Researcher: The target is the probable carboxylesterase Culp7 from Mycobacterium tuberculosis.

Target sequence: MAPGSHLVLAASEDCSSTHCVSQVGAKSLGVYAVNYPASNDFASSDFPKTVIDGIRDAGSHIQSMAMSCPQTRQVLGGYSQGAAVAGYVTSAVVPPAVPVQAVPAPMAPEVANHVAAVTLFGAPSAQFLGQYGAPPIAIGPLYQPKTLQLCADGDSICGDGNSPVAHGLYAVNGMVGQGANFAASRL

Starting minibinder: MSERKKRKLRIRSLFVGPGGLLFEFEPELPVDLYNEEELEEIYEVARKYYREVDRSKLSPEARELLEEIVEEFEEDMEEILEEMRQ

Predicted starting complex, target first:
Amino acid sequence: MAPGSHLVLAASEDCSSTHCVSQVGAKSLGVYAVNYPASNDFASSDFPKTVIDGIRDAGSHIQSMAMSCPQTRQVLGGYSQGAAVAGYVTSAVVPPAVPVQAVPAPMAPEVANHVAAVTLFGAPSAQFLGQYGAPPIAIGPLYQPKTLQLCADGDSICGDGNSPVAHGLYAVNGMVGQGANFAASRL
Amino acid sequence: MSERKKRKLRIRSLFVGPGGLLFEFEPELPVDLYNEEELEEIYEVARKYYREVDRSKLSPEARELLEEIVEEFEEDMEEILEEMRQ
């Protein structure tokens, strides 16, 4: 498995094969770590390719779950580069000036009915992405009302700060709890 | 050889949400993105977070996991800071 702590698809299903069951209460969620070579080094020459790999893998998994387990409610969670992947995969358009063969087509609109929430931590701003020639993230209209975007004060990647420390603090600054509450309220 | 590859911050959070949902989050950030001063700031915030978690609201299973997280954090912090100060 590729490292996927930057992007996690959590589903309210914990079946192993053909059984799609969700239980409430103290039950754990099924977790799929998106398979791509994740990196929070946005200066790496591999950055565009790693994001495209993530979009393809996440989109394929979301759509496969929607078809195979249509009663399953899915939650997308992403941090840093993984937040960019989650934002791009929920877009309704292929970004302008991106070759059509380079990225997957947007997911069919009905797939959004199977995604209950999207939680993004430290998603790179349009200004930040522009430094690397990447298009801004345009979250699709069917996902906008179910997307929570969190940017720590001072974070230079998602905001206008200059603190690399702020970008490292999501685990311990309370924002992961905000994201978890948002997602749980929509399951 | 593998111990010479980039070390990553080992800072995990644990949150128990409504309905008993258990959330874990661990950013994979290379340690070398930070200088010693920045790492000390991160570790100070993390220590405060772990100290302030209300353990009375955690199940026995979640308390055990939190203890493991804190032990791992303290060991990793000591190792990394010691290496940087050599």

Modeller: All structures and binding changes here are computed predictions, not laboratory measurements.

Researcher: True or false: changing the binder's F to L at position 23, L to R at 29 and I to V at 42 boosts predicted affinity.

Modeller: False; it falls sharply, so the starting design remains our template. The original side chains touch target A180, Y79 and L169, respectively. No reliable pose emerges, leaving the cause unclear.

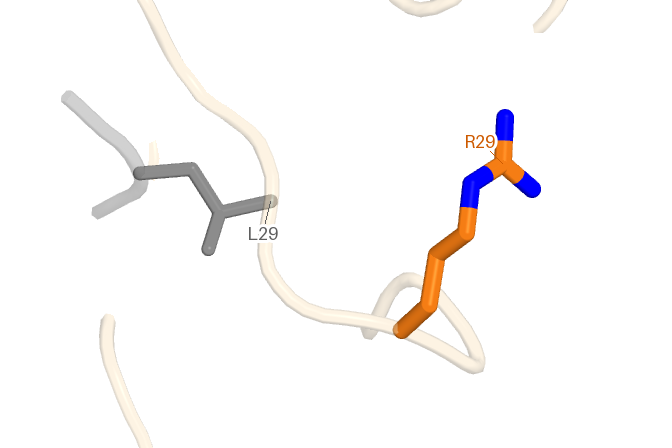
L to R at position 29, old side chain gray and new orange, with no target residue (otherwise blue) near enough to draw. Throughout, dashed lines are the polar contacts of just the one model drawn; a bond that most other predictions lack is treated as absent in the text.

Researcher: Describe binding with I to F at position 11, G to Q at 19, I to L at 42 and V to I at 45.

Modeller: It is predicted to be weaker than the template's. Position 11 trades target A171 and V172 for G168, and binder F25 loses target Y170. Extra bulk may disturb a close fit.

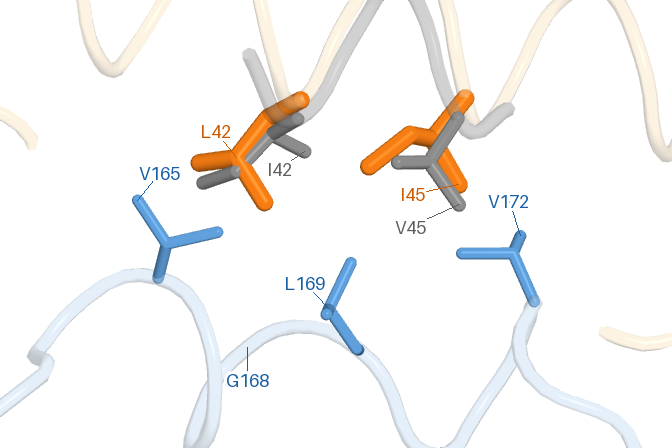
I to L at position 42 and V to I at 45, beside target V165, L169 and V172.

Researcher: Do P to M at position 18, G to F at 19 and E to I at 38 improve or worsen binding?

Modeller: They worsen predicted binding greatly. Binder P18 and E38 originally meet target A184 and V165; the variant cannot be placed reliably. Replacing proline and glycine might disrupt the turn between the binder's strands.

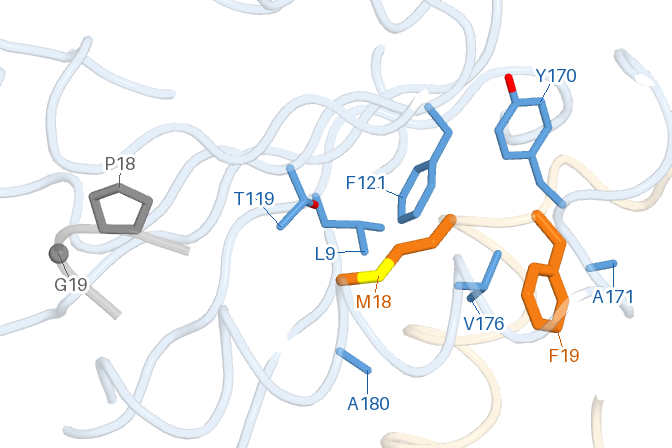
P to M at position 18 and G to F at 19, with target F121, Y170 and V176.

Researcher: Is binding tighter or looser with S to L at position 13, F to P at 23 and P to W at 27?

Modeller: Probably looser, by prediction. Position 13 loses its hydrogen bond to target A171's backbone, the pose shifts, and positions 15 and 23 leave target A180. Proline, lacking a backbone NH, may unsettle the strand at 23.

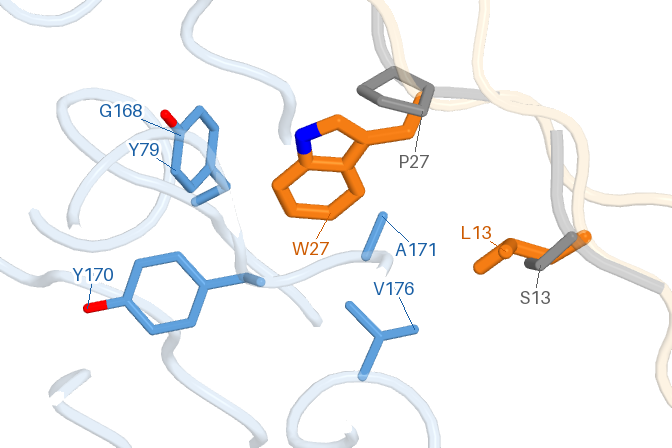
P to W at position 27 and S to L at 13, near target Y79, A171 and V176.

Researcher: True or false: L to E at position 21, L to F at 29 and Y to R at 49 raise affinity.

Modeller: False; computed affinity drops steeply, with no dependable pose. Binder L21 normally lies against target L29 and A184, a nonpolar patch that may reject a carboxylate.

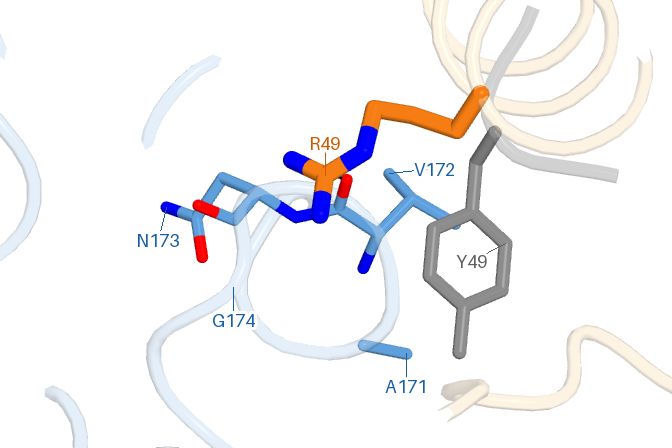
Y to R at position 49, beside target V172 and N173.

Researcher: How does binding compare with P to T at position 18, P to L at 27, E to S at 28 and Y to Q at 34?

Modeller: It is predicted to roughly match the template, which stays. Binder L27 keeps target Y79 and A171, but hydrogen bonds to target N40 and P164 disappear. The shifted binder gains contacts near the target's N-terminus, perhaps compensating.

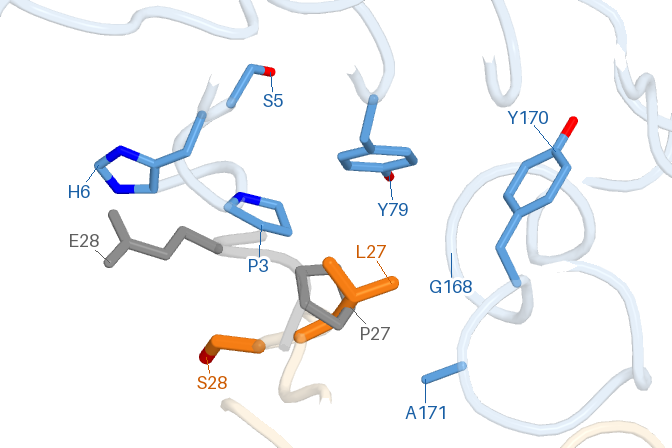
P to L at position 27 and E to S at 28, near target P3, Y79 and A171.

Researcher: Do G to L at position 20, F to Y at 25 and E to F at 38 help or hurt?

Modeller: They hurt predicted binding badly. Binder F25 sits among target Y79, Y170, A171 and V176, where burying a hydroxyl could be costly, but the variant's placement is too uncertain to tell.

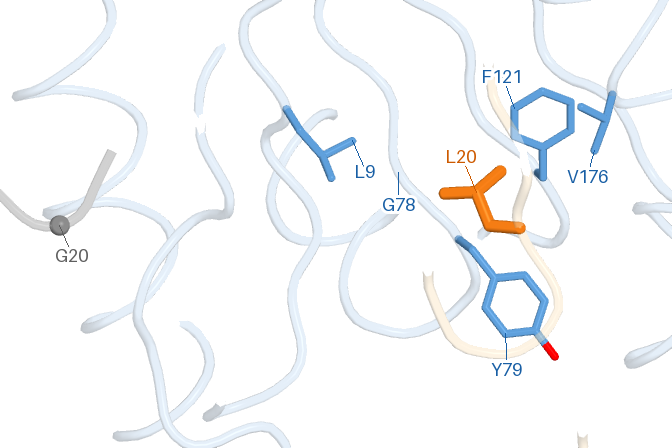
G to L at position 20, with target Y79, F121 and V176.

Researcher: Tighter or looser with S to G at position 13, L to F at 29 and Y to R at 49?

Modeller: Neither; modelled affinity is about level, and the template stays. Glycine loses the hydrogen bond to target A171, while arginine gains one to target V172's backbone. With the substitutions at 29 and 49 tolerated here, glutamate at 21 becomes the likelier culprit earlier.

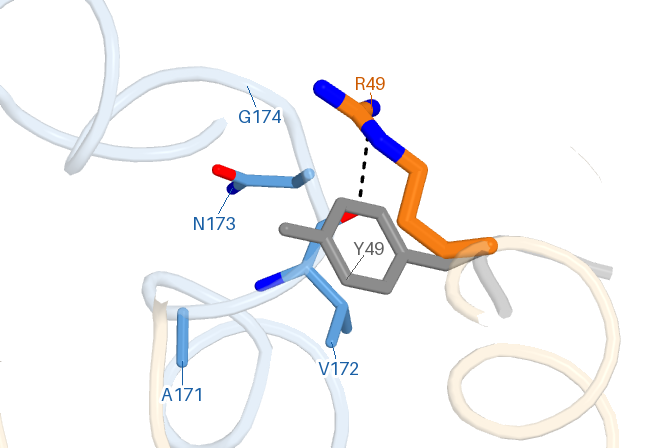
Y to R at position 49, near target A171 through G174.

Researcher: True or false: E to Q at position 28, L to S at 29 and Y to H at 34 increase affinity.

Modeller: False; expected affinity falls a long way. Binder L29 originally covers target Y79 and G168, and binder Y34 hydrogen-bonds to target P164. Small, polar serine may cover that surface poorly, though no trustworthy pose shows this.

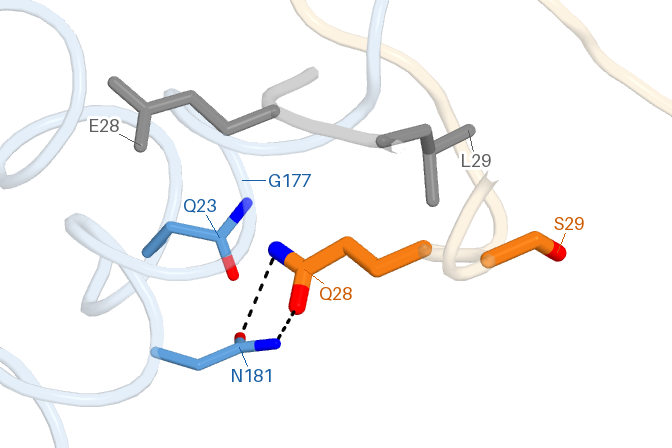
E to Q at position 28 and L to S at 29, with target Q23, G177 and N181.

Researcher: Describe the variant with F to Y at position 23, F to W at 25 and E to N at 28.

Modeller: It is predicted to bind far more tightly and becomes the template. In a shifted pose, binder W25 keeps target Y79, A171 and V176 and reaches H6, while position 23 moves from target A180 to L29. The broader indole may help, but no substitution is isolated.

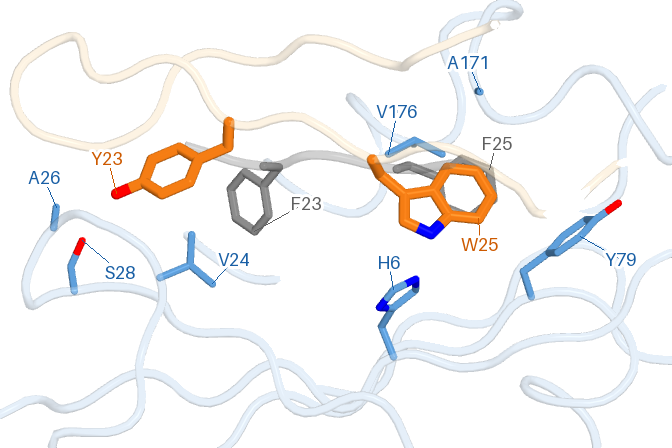
F to W at position 25 and F to Y at 23, near target H6, Y79 and V176.

Researcher: Do Y to F at position 23, W to F at 25, P to Q at 27 and N to E at 28 improve or worsen binding?

Modeller: They improve predicted binding slightly, giving a new template. Three are reversions, leaving Q27 as the only difference from the start, so it accounts for the large overall gain. Where proline offers only packing, glutamine also hydrogen-bonds to target Y79 and the backbone of Y170 and A171. Binder F25 now reaches target F121 too.

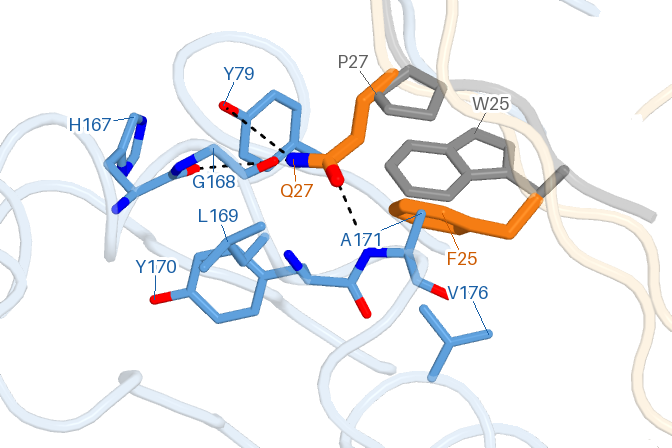
W to F at position 25 and P to Q at 27, beside target Y79, Y170 and A171.

Researcher: Tighter or looser with S to Y at position 13, V to F at 45, Y to R at 49 and E to R at 75?

Modeller: Looser, in the prediction. Binder F45 spreads from target L169 to V172 and N173, but position 13 loses its hydrogen bond and binder F25 leaves target F121. The added rings may push the binder out of place.

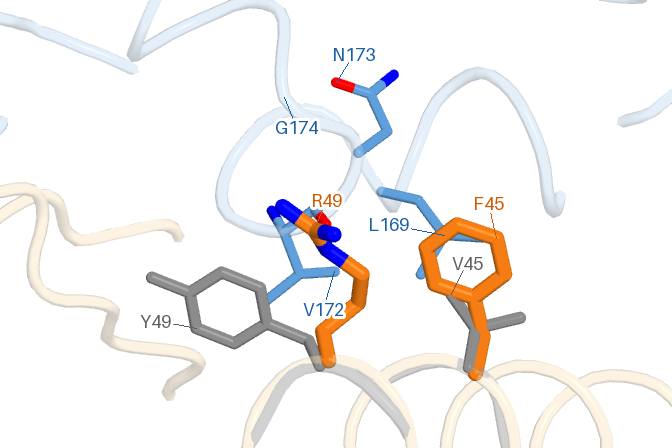
V to F at position 45 and Y to R at 49, near target L169, V172 and N173.

Researcher: True or false: E to R at position 3, E to L at 24 and E to Q at 26 boost affinity.

Modeller: True, predicted affinity rises, and this becomes the template. Contacts don't explain it: before and after, positions 3 and 24 have no stable partner, and 26 only grazes target H6. Reduced negative charge might matter.

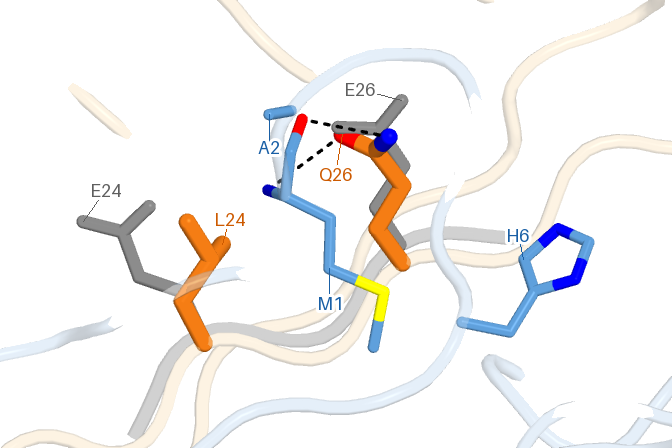
E to Q at position 26 and E to L at 24, with target M1, A2 and H6.

Researcher: Describe binding with F to L at position 23, Q to A at 27 and V to A at 45.

Modeller: It is modelled as far weaker than the template's. Alanine at 27 still touches target Y79 but cannot make glutamine's hydrogen bonds, plausibly the main cost. Position 23 also loses target A184.

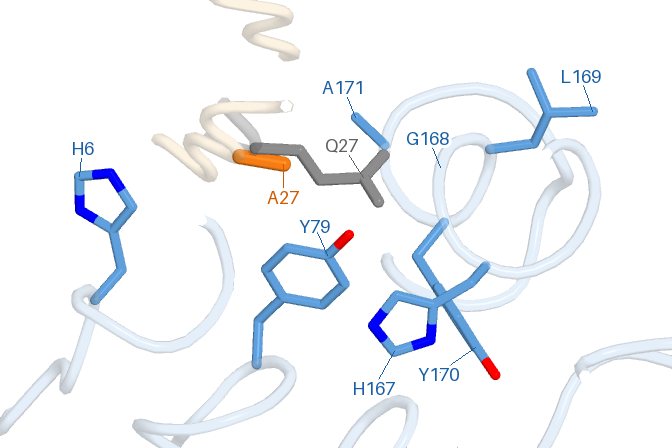
Q to A at position 27, beside target Y79, H167, Y170 and A171.

Researcher: Do I to F at position 11, Q to L at 26 and E to S at 28 help or hurt?

Modeller: They greatly weaken predicted binding, leaving the pose unresolved. Binder I11 rests on target A171, whereas the other two only brush the target. Both variants carrying F11 fare worse, suggesting the ring fits poorly.

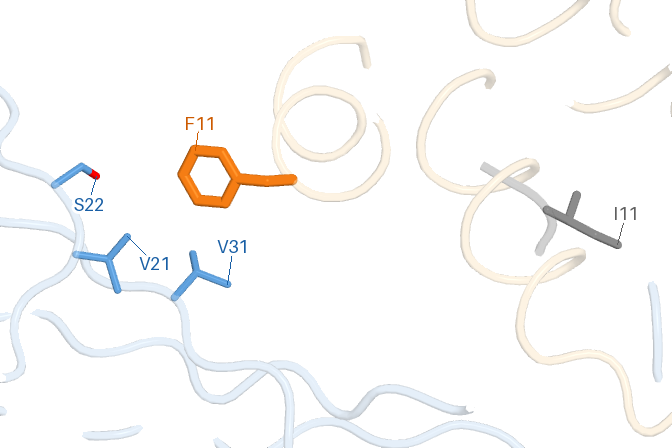
I to F at position 11, with target V21, S22 and V31.

Researcher: Tighter or looser with P to N at position 18, F to V at 25 and E to Y at 28?

Modeller: Much looser, as computed. Position 18 leaves target A184, and position 25 keeps only target V176. Valine seems too short to reach the pocket's aromatic residues.

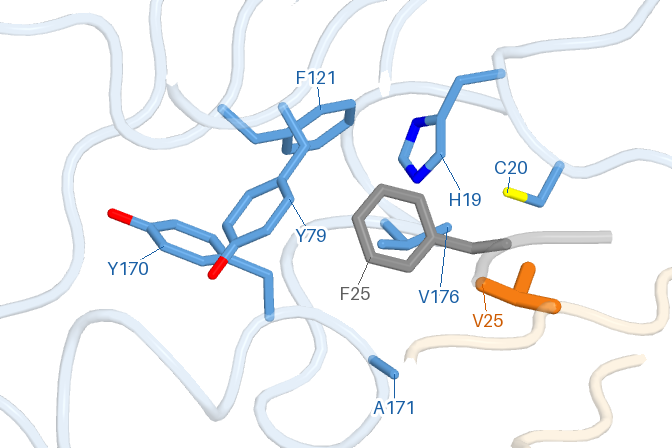
F to V at position 25, near target Y79, F121 and V176.

Researcher: True or false: F to V at position 25, L to K at 33 and E to W at 38 raise affinity.

Modeller: False; predicted affinity declines. Valine again misses target Y79, F121 and Y170. Binder W38 extends from target V165 to S163 and P164, apparently without making up the loss.

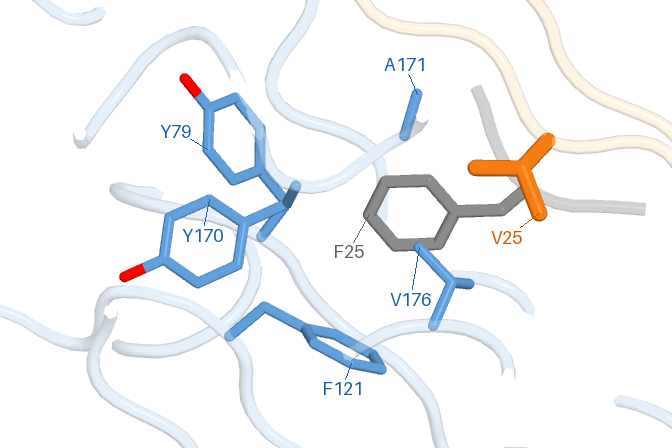
F to V at position 25, beside target Y170, A171 and V176.

Researcher: Describe binding with S to F at position 13, P to S at 30, E to F at 38 and Y to I at 49.

Modeller: It is expected to be much weaker. Position 13 loses its hydrogen bond, 30 leaves target N40, and 38 and 49 scarcely reach the target. Bulk at 13 may contribute to the displaced pose.

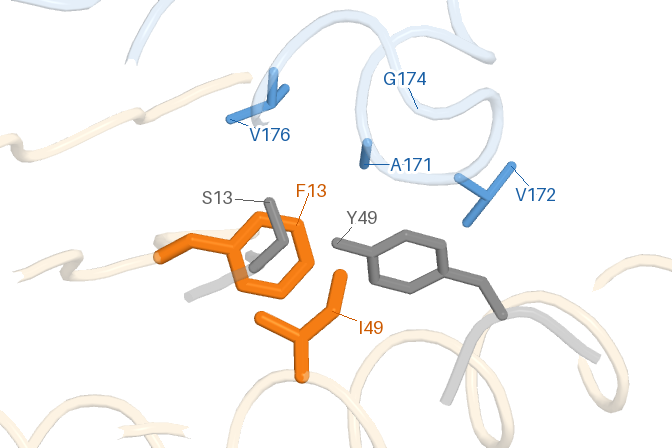
S to F at position 13 and Y to I at 49, near target A171 and V172.

Researcher: Which design is best overall?

Modeller: The predictions favor the one carrying E to R at position 3, E to L at 24, E to Q at 26 and P to Q at 27. Its interface is confidently modelled, with predicted binding far stronger than at the start.

Final sequence: MSRRKKRKLRIRSLFVGPGGLLFLFQQELPVDLYNEEELEEIYEVARKYYREVDRSKLSPEARELLEEIVEEFEEDMEEILEEMRQ

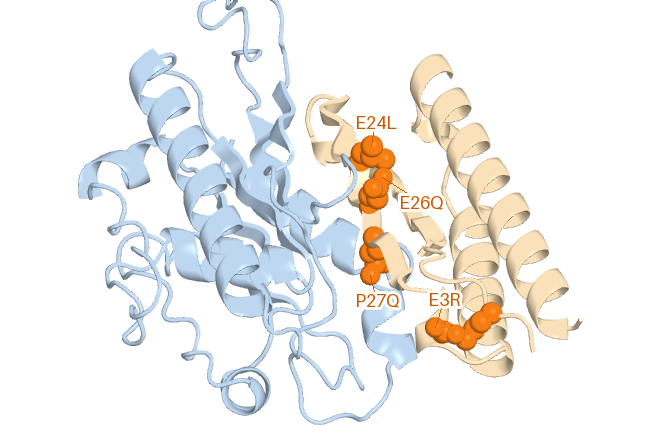
The final complex, target pale blue and binder pale orange, with substituted side chains as orange spheres.

Researcher: What does this target want from a binder?

Modeller: The predictions favor glutamine at 27, hydrogen-bonding to target Y79 and the backbone of H167, Y170 and A171, with phenylalanine or perhaps tryptophan at 25 filling the neighboring pocket. Nonpolar F15, P18 and F23 on the binder cover the target helix around A180 and A184, while binder I42, V45 and Y49 cover target L169 and V172. Hydroxyls at binder positions 13 and 34 can bond to the target backbone, and shedding peripheral glutamates appears helpful. Although the evidence comes from combined substitutions, the predictions argue against shrinking 25, alanine at 27, aromatic rings at 11 or 13, and negative charge at 21.